# Mutations in a nanobody designed against a GIY-YIG nuclease family protein

The target was a GIY-YIG nuclease family protein from Fusobacteriaceae, and the sequence used may represent one domain of it. The site examined spanned helices, strands and adjoining loops, and presented a mixture of hydrophobic and charged side chains.

Target sequence: MESNLWYVYMLRCEDNSIYTGIAKNYEKRFKEHLDGVGAKYTKSRKPVKIEKIFQCFTRSEASKLEYKIKKLTKIKKEKLIFE

Starting design: DVQLVESGGGLVQAGGSLRVSCAASGRTERVYSIGWFRQAPGKEREFVAAIRLEDGGTYYADSVKGRFTISRDSAKNTVYLQMNSLKPEDTAVYYCAALQKIYRPRRSGDEPNVYWGQGTQVTVSS

Here is the predicted structure of the unmutated complex.
């Protein structure tokens, strides 16, 4: 039995910054970022790898989690990745 | 491995109430979210409600907001869905699902596990 799950993902970029986003297919979304068609941020700051993902039941849950993560300091984002 | 057992389904008249339960057992220490989905005959399975176990945050589909409440027994690995003001449209098999924490998104074989119960039938008569 399959579900339409959503993911929050955190990308490491070339400048060592962290980009956070949501997707139903985080691997496909990562390829879009690599190809320069993902987001403005990752067009100018090339992504290197996916550091972390979080699985969510809904887009709404993923969006709320994404918002919380985006407000974190760099240090707290790094702590989430380590965990 | 996590096992989920739903209970509490049944037949109820429109406007009535029903509470379904989801008991989790096994290696539950890595479970971070439990939720409910439902599937009516001939329809796709749809999300109903979920609760994050770490902070108690709750999430609802628009179709059930204000009528359904998801909650957790903090002493137990049990999650409840209280369904009030039931409508015939709420008739479905209700499935419990559990999500584990995801650490390693490196390969397709690293996909996180989603655990499903067998479902409990809820029928709302008009």
């Amino acid at each position: 039995m399959e579900s339409n799950l959503w993911y929050v993902y955190m990308l490491r970029c070339e400048d060592n910054s962290i980009y956070t986003g949501i997707a139903k297919n985080y691997e496909k979304r990562f390829k879009e970022h690599l190809d320069g068609v993902g987001a403005k941020y990752t067009k100018s700051r090339k992504p290197v790898k996916i550091e972390k993902i979080f699985q969510c039941f809904t887009r709404s849950e993923a969006s709320k989690l994404e918002y919380k993560i985006k407000k974190l300091t760099k240090i707290k984002k790094e702590k989430l990745i380590f965990e | 491995d996590v096992q989920l057992v739903e209970s509490g389904g049944g037949l109820v008249q429109a406007g009535g109430s029903l509470r379904v339960s989801c008991a989790a057992s096994g290696r539950t220490e890595r479970v971070y979210s439990i939720g409910w989905f439902r599937q009516a005959p001939g329809k796709e399975r749809e999300f109903v409600a979920a609760i994050r176990l770490e902070d108690g945050g709750t999430y609802y589909a628009d179709s059930v907001k204000g009528r359904f409440t998801i909650s957790r027994d903090s002493a137990k690995n049990t999650v409840y869905l209280q369904m009030n003001s039931l409508k015939p449209e709420d008739t479905a098999v209700y499935y419990c699902a559990a999500l584990q924490k995801i650490y390693r998104p490196r390969r397709s074989g690293d996909e996180p596990n989603v655990y499903w119960g067998q479902g409990t039938q809820v029928t709302v008569s008009s």

The binder was a 126-residue nanobody (VHH), numbered sequentially along its chain rather than by an antibody scheme. All structures and binding effects described here were computed, not measured. A script chose the mutations, and each variant was built on and compared with the template, the best design up to that point. The starting design could not be placed on the target with confidence.

## 1. G35→Y and I102→H

With G35→Y in CDR1 and I102→H in CDR3 introduced, the predicted affinity of the binder for the target fell. Neither the variant nor the starting design had a reliable pose, so contacts could not explain the difference. Both mutations were discarded.

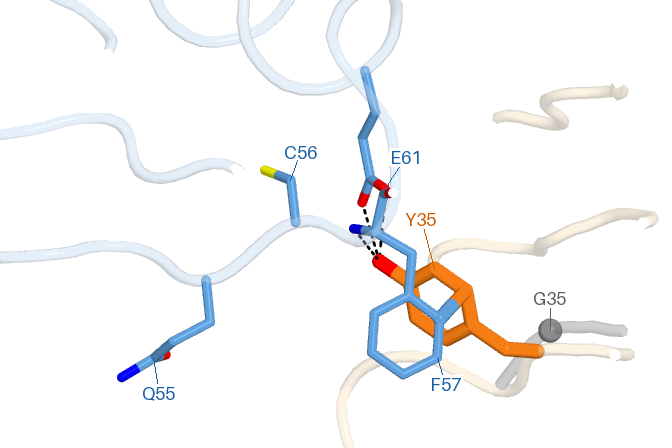
Binder G35→Y near target Q55, C56, F57 and E61, with the old side chain gray, the new one orange and target residues blue. Only one of the repeated predictions is pictured each time, with dashes for its possible hydrogen bonds; the text follows the consensus of the predictions, so the two can differ.

## 2. Y32→N

Under Y32→N in CDR1, computed affinity went up. A defined pose emerged, in which N32 formed a hydrogen bond to the backbone of target Q55. The short amide probably suited this exposed stretch of main chain better than the bulky tyrosine ring. This variant became the template.

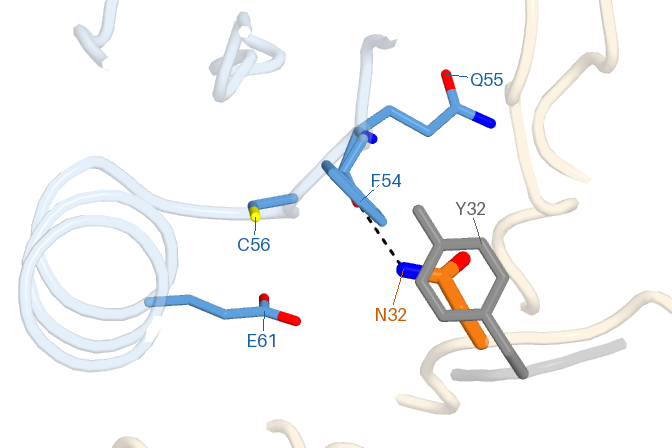
Binder Y32→N beside target F54, Q55, C56 and E61.

## 3. L99→Q, I102→V and P105→L

Within CDR3, the L99→Q, I102→V and P105→L changes together decreased predicted affinity. L99 had lain against target L5, Q55, C56 and F57, whereas the glutamine packed only against F57 and hydrogen-bonded to the Q55 backbone. Residue 102 moved from target I53 and Q55 to F54, and residue 105 left target Y26 and I50 to graze K52 and E83.

The pose shifted, and new contacts elsewhere apparently did not offset the loss of bonds from binder S33 and R52 to target E61 and from binder D55 to target K68. The template was retained.

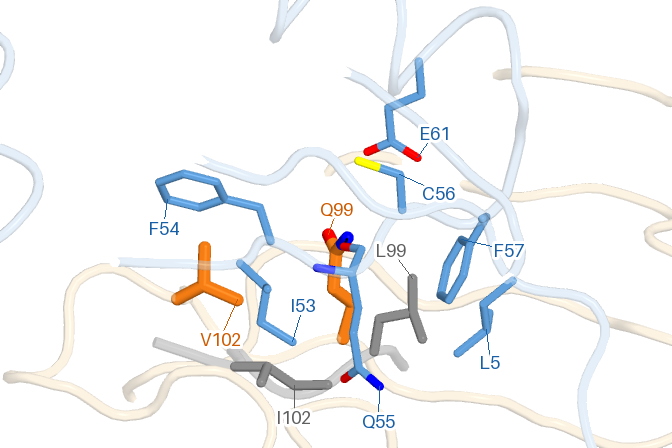
Binder L99→Q and I102→V with target L5, I53 to F57, and E61.

## 4. R52→F, P105→V and R106→M

Introduced together, R52→F in CDR2 and P105→V and R106→M in CDR3 gave a modeled affinity that was severely compromised. No dependable pose remained. Phenylalanine could not reproduce the salt bridge from binder R52 to target E61, and valine may have disturbed the fit of P105 against target Y26 and I50. R106 had only brushed target E27. These effects could not be separated, and the set was dropped.

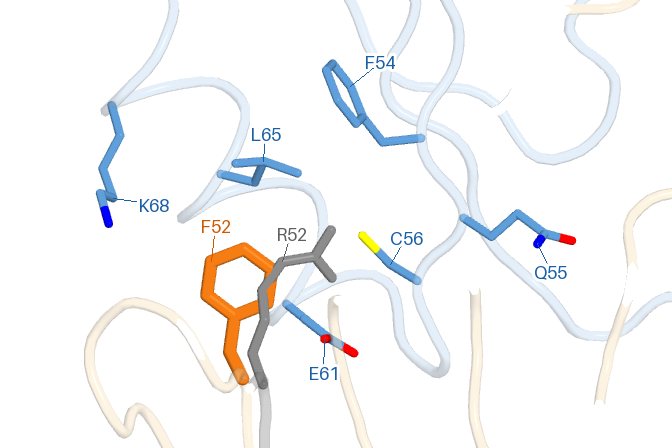
Binder R52→F with target F54, Q55, C56, E61, L65 and K68.

## 5. G35→L and L99→V

For G35→L with L99→V, the predicted call was far worse. The binder no longer docked convincingly. G35 had been in marginal contact with target F57, which binder L99 also touched, so both mutations reshaped the surface facing one aromatic ring. Crowding by the new leucine was a plausible but unproven cause. Neither was kept.

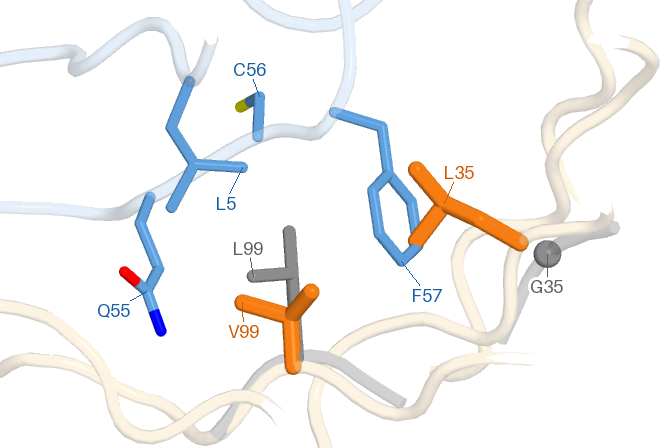
Binder L99→V and G35→L near target L5, Q55, C56 and F57, with the variant laid onto the earlier pose.

## 6. L99→P and R106→L

The modeling suggested that L99→P and R106→L, versus the template, greatly loosened binding. The pose again became indeterminate. L99 had made much more target contact than R106, and proline removes a backbone NH and restricts the chain. Distortion at the base of CDR3 was therefore possible, although R106→L may have contributed. The template stood.

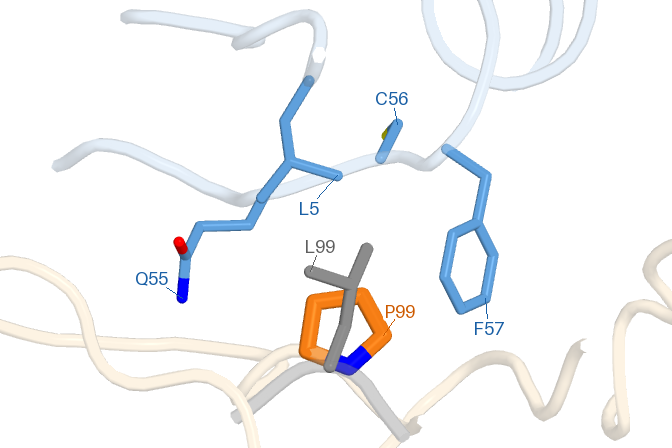
Binder L99→P beside target L5, Q55, C56 and F57.

## 7. G57→D and P105→R

With G57→D in CDR2 and P105→R in CDR3 introduced, predicted affinity rose. The glycine had made no consistent contact, but binder D57 rested against target K64 and formed salt bridges with K64 and K68, a natural pairing of a carboxylate with neighboring helical lysines. R105 gave up the proline's contacts with target Y26 and I50 and found no stable partner.

Binder I102 also gained a backbone hydrogen bond to target K52, while binder R104 paired with target E51 despite approaching the like-charged K49. The contacts pointed toward D57, but neither mutation was tested alone. Both entered the template.

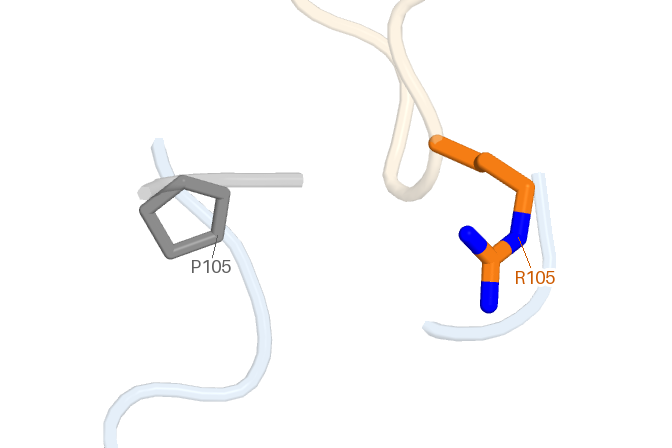
Binder P105→R, with the old binder laid onto the new pose and no target residue close enough to be drawn.

## 8. G35→N, Y103→F and V114→I

Under G35→N, Y103→F and V114→I, computed affinity went down sharply. The variant had no trustworthy pose. In the template, G35 had lain just within reach of target F57, while in CDR3 Y103 had contacted target E83 and V114 target L5. The latter two substitutions were conservative, which cast suspicion on placing a polar amide beside F57, without establishing it as the cause. None was retained.

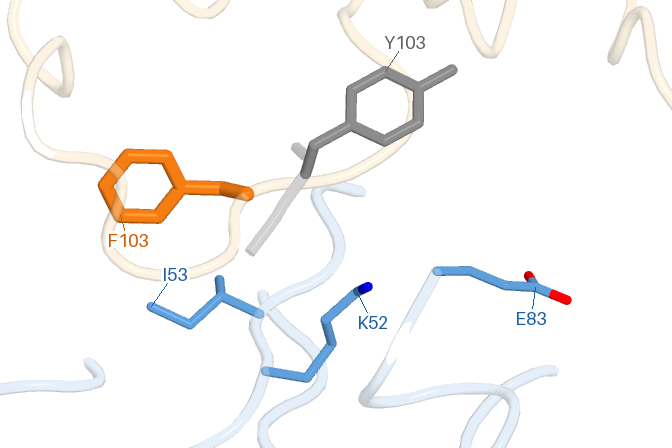
Binder Y103→F near target K52, I53 and E83.

## 9. S33→M and R104→N

Within the binder, the S33→M and R104→N changes decreased predicted affinity. In CDR1, M33 touched target F57 and E61 but lacked the serine's hydrogen bond to E61. In CDR3, N104 escaped the like charge of target K49 but lost a salt bridge to E51 and a main-chain bond to E83, and only skimmed I53.

Binder N32 also lost its bond to the target Q55 backbone. The removal of several polar anchors probably outweighed any relief of repulsion, and the template was unchanged.

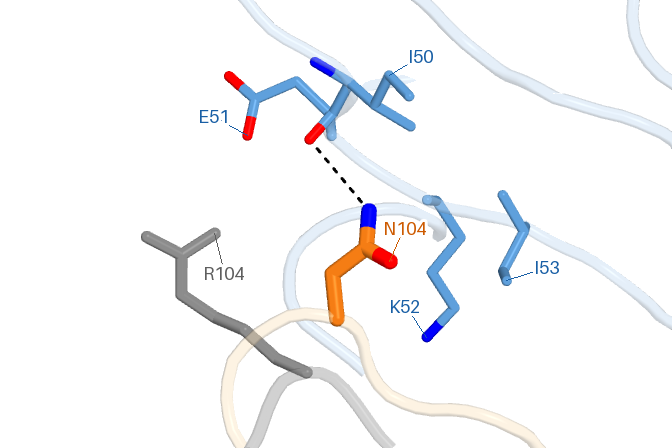
Binder R104→N near target I50, E51, K52 and I53, with the old binder laid onto the new pose.

## 10. V114→I

Introduced alone, V114→I gave a predicted affinity that was essentially conserved. The isoleucine contacted target E2 in place of L5, and binder R104 lost its salt bridge to target E51. This position near the target's N-terminus seemed to tolerate an extra carbon, making V114→I an unlikely sole cause of the result in variant 8. The template kept valine.

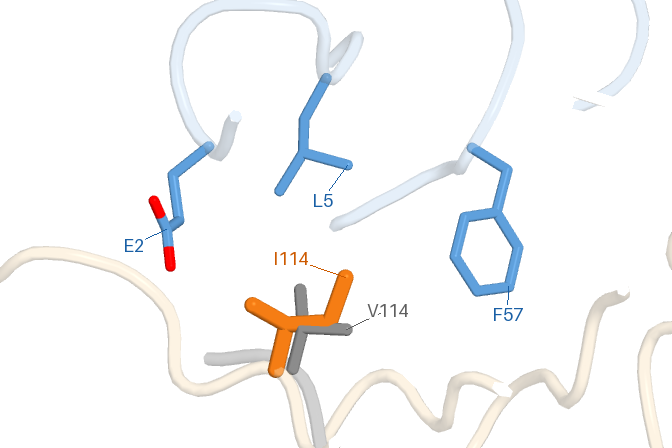
Binder V114→I with target E2, L5 and F57.

## 11. L99→G

For L99→G, the predicted call was better. The leucine's packing against target L5, Q55, C56 and F57 dwindled to slight contact with Q55 and F57, and the pose shifted. Binder N32 gained contact with target F54 and a hydrogen bond to E61. Binder R52 exchanged its bonds with target Q55 and E61 for packing against L65, and binder I102 lost its bond to target K52.

Removing the side chain may have let the binder settle more favorably, through added room or backbone freedom that glutamine, valine and proline had not offered. This variant became the template.

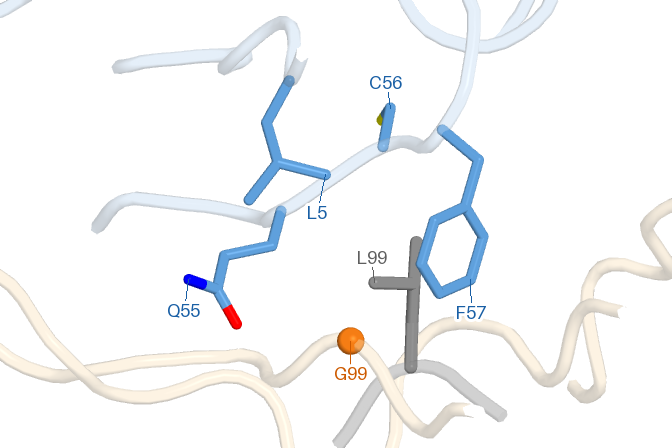
Binder L99→G beside target L5, Q55, C56 and F57.

## 12. D55→Q

The modeled complex suggested that D55→Q in CDR2 greatly loosened binding relative to the template. The aspartate had formed a salt bridge with target K68, which the neutral glutamine scarcely reached. Bonds from binder N32, R104 and P112 to target E61, E27 and Q55, respectively, also disappeared, although binder R52 regained its bridge to E61. This single mutation implied that the negative charge facing K68 helped hold the wider interface in place. D55 was retained.

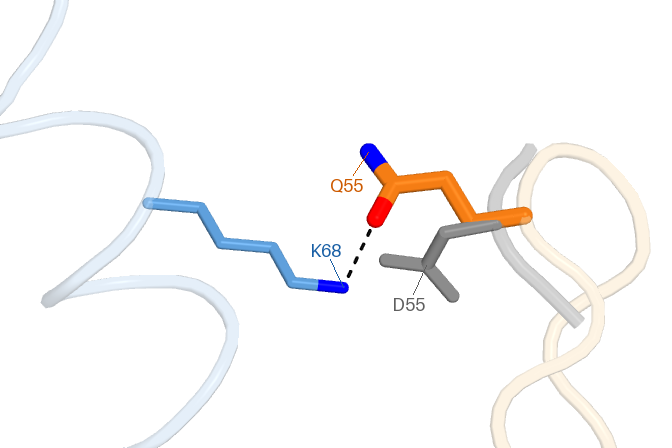
Binder D55→Q beside target K68.

## 13. R52→E, D55→K and R105→Y

With R52→E, D55→K and R105→Y introduced, predicted affinity fell steeply. No credible pose was obtained. Binder R52 had rested against target L65, and R105 had lacked a lasting contact. D55→K replaced the partner of target K68 with a like charge, a probable liability given variant 12, although the other mutations may have added to it. All were discarded.

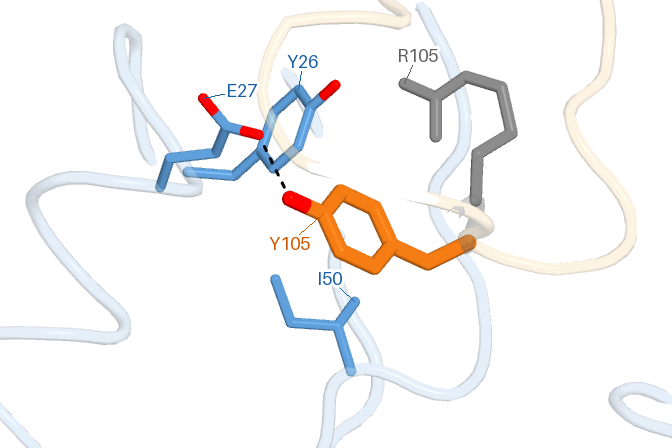
Binder R105→Y near target Y26, E27 and I50.

## 14. G35→E

Under G35→E, computed affinity went down. The binder adopted a different pose, in which E35 contacted target S3 and L5 and hydrogen-bonded to S3 and the N4 backbone, instead of lying near F57 as the glycine had. A long, charged side chain probably could not be accommodated against that ring, and the new contacts apparently did not compensate. The template was kept.

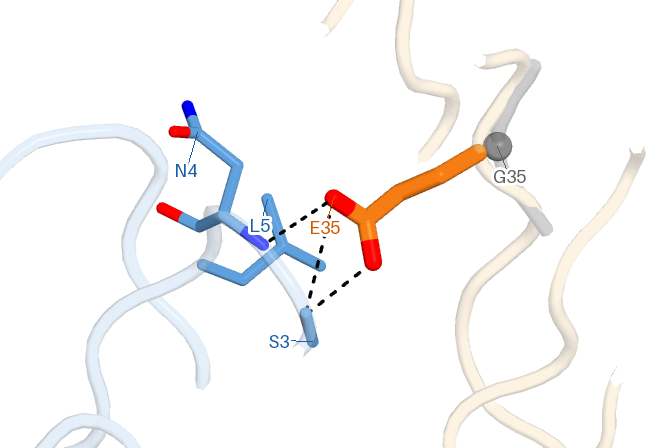
Binder G35→E near target S3, N4 and L5, with the old binder laid onto the new pose.

## 15. G35→A, R105→P and V114→I

Within the binder, the G35→A, R105→P and V114→I changes together increased predicted affinity. The alanine methyl group turned a marginal contact into packing against target F57. The restored proline nestled against target Y26, I50 and I53, where arginine had held no steady contact. I114 touched target L5, whereas the valine had touched both E2 and L5.

Binder K101 gained a salt bridge to target E83, and binder R104 switched from target E27 to E51, again approaching K49. Closer nonpolar packing at positions 35 and 105 was a reasonable explanation, but neither was isolated. All three mutations entered the template.

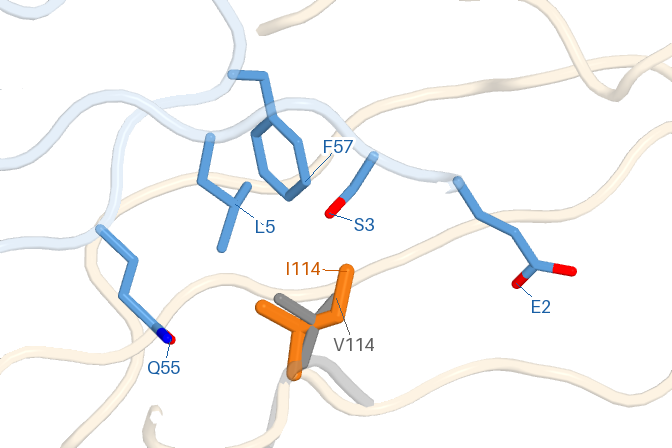
Binder V114→I with target E2, S3, L5, Q55 and F57.

## 16. A35→I

Introduced into the binder, A35→I gave a modeled affinity that was badly compromised. Isoleucine still contacted target F57, but the pose shifted. Framework residues F37 and F47 came against target L5, while binder N32 lost its contacts with target F54, Q55 and E61. The branched side chain probably displaced CDR1, consistent with the poorer results of every variant carrying a residue larger than alanine here. Alanine was retained.

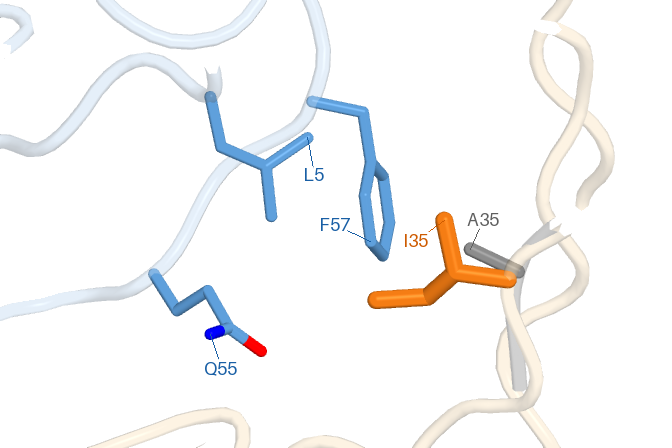
Binder A35→I near target L5, Q55 and F57, with the old binder laid onto the new pose.

## Final design and the preferences of the target

Variant 15 was the best overall, with a confidently modeled interface and predicted binding far better than that of the starting design. It carried Y32→N, G35→A, G57→D, L99→G and V114→I, with position 105 returned to proline.

Final design: DVQLVESGGGLVQAGGSLRVSCAASGRTERVNSIAWFRQAPGKEREFVAAIRLEDGDTYYADSVKGRFTISRDSAKNTVYLQMNSLKPEDTAVYYCAAGQKIYRPRRSGDEPNIYWGQGTQVTVSS

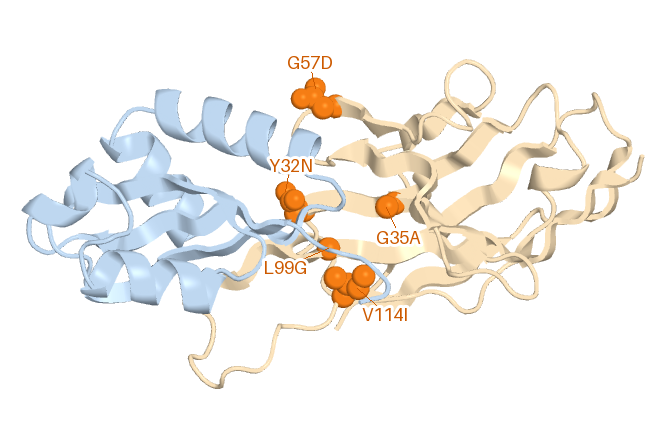
The final complex, with the target pale blue, the binder pale orange and side chains that differ from the start shown as orange spheres.

The predictions favored a close, nonpolar fit around target F57, supplied by binder A35, A50 and A97 and the framework aromatics F37 and F47, with glycine nearby at 99. Small polar residues suited binder positions 32 and 33, where both reached target E61 and N32 also bonded to the Q55 backbone. Target K64 and K68 were best met by acidic side chains at binder positions 55 and 57, with the clearest evidence for D55.

In the favored CDR3, Q100, I102 and R104 made main-chain hydrogen bonds with Q55, I53 and E51 of the target strand. Basic residues at 101 and 104 paired with target E83 and E51, and proline at 105 fitted the hydrophobic patch of target Y26, I50 and I53. Position 114 accepted valine or isoleucine. The predictions argued against anything larger than alanine at 35, leucine at 99, tyrosine at 32, and loss of the negative charge at 55.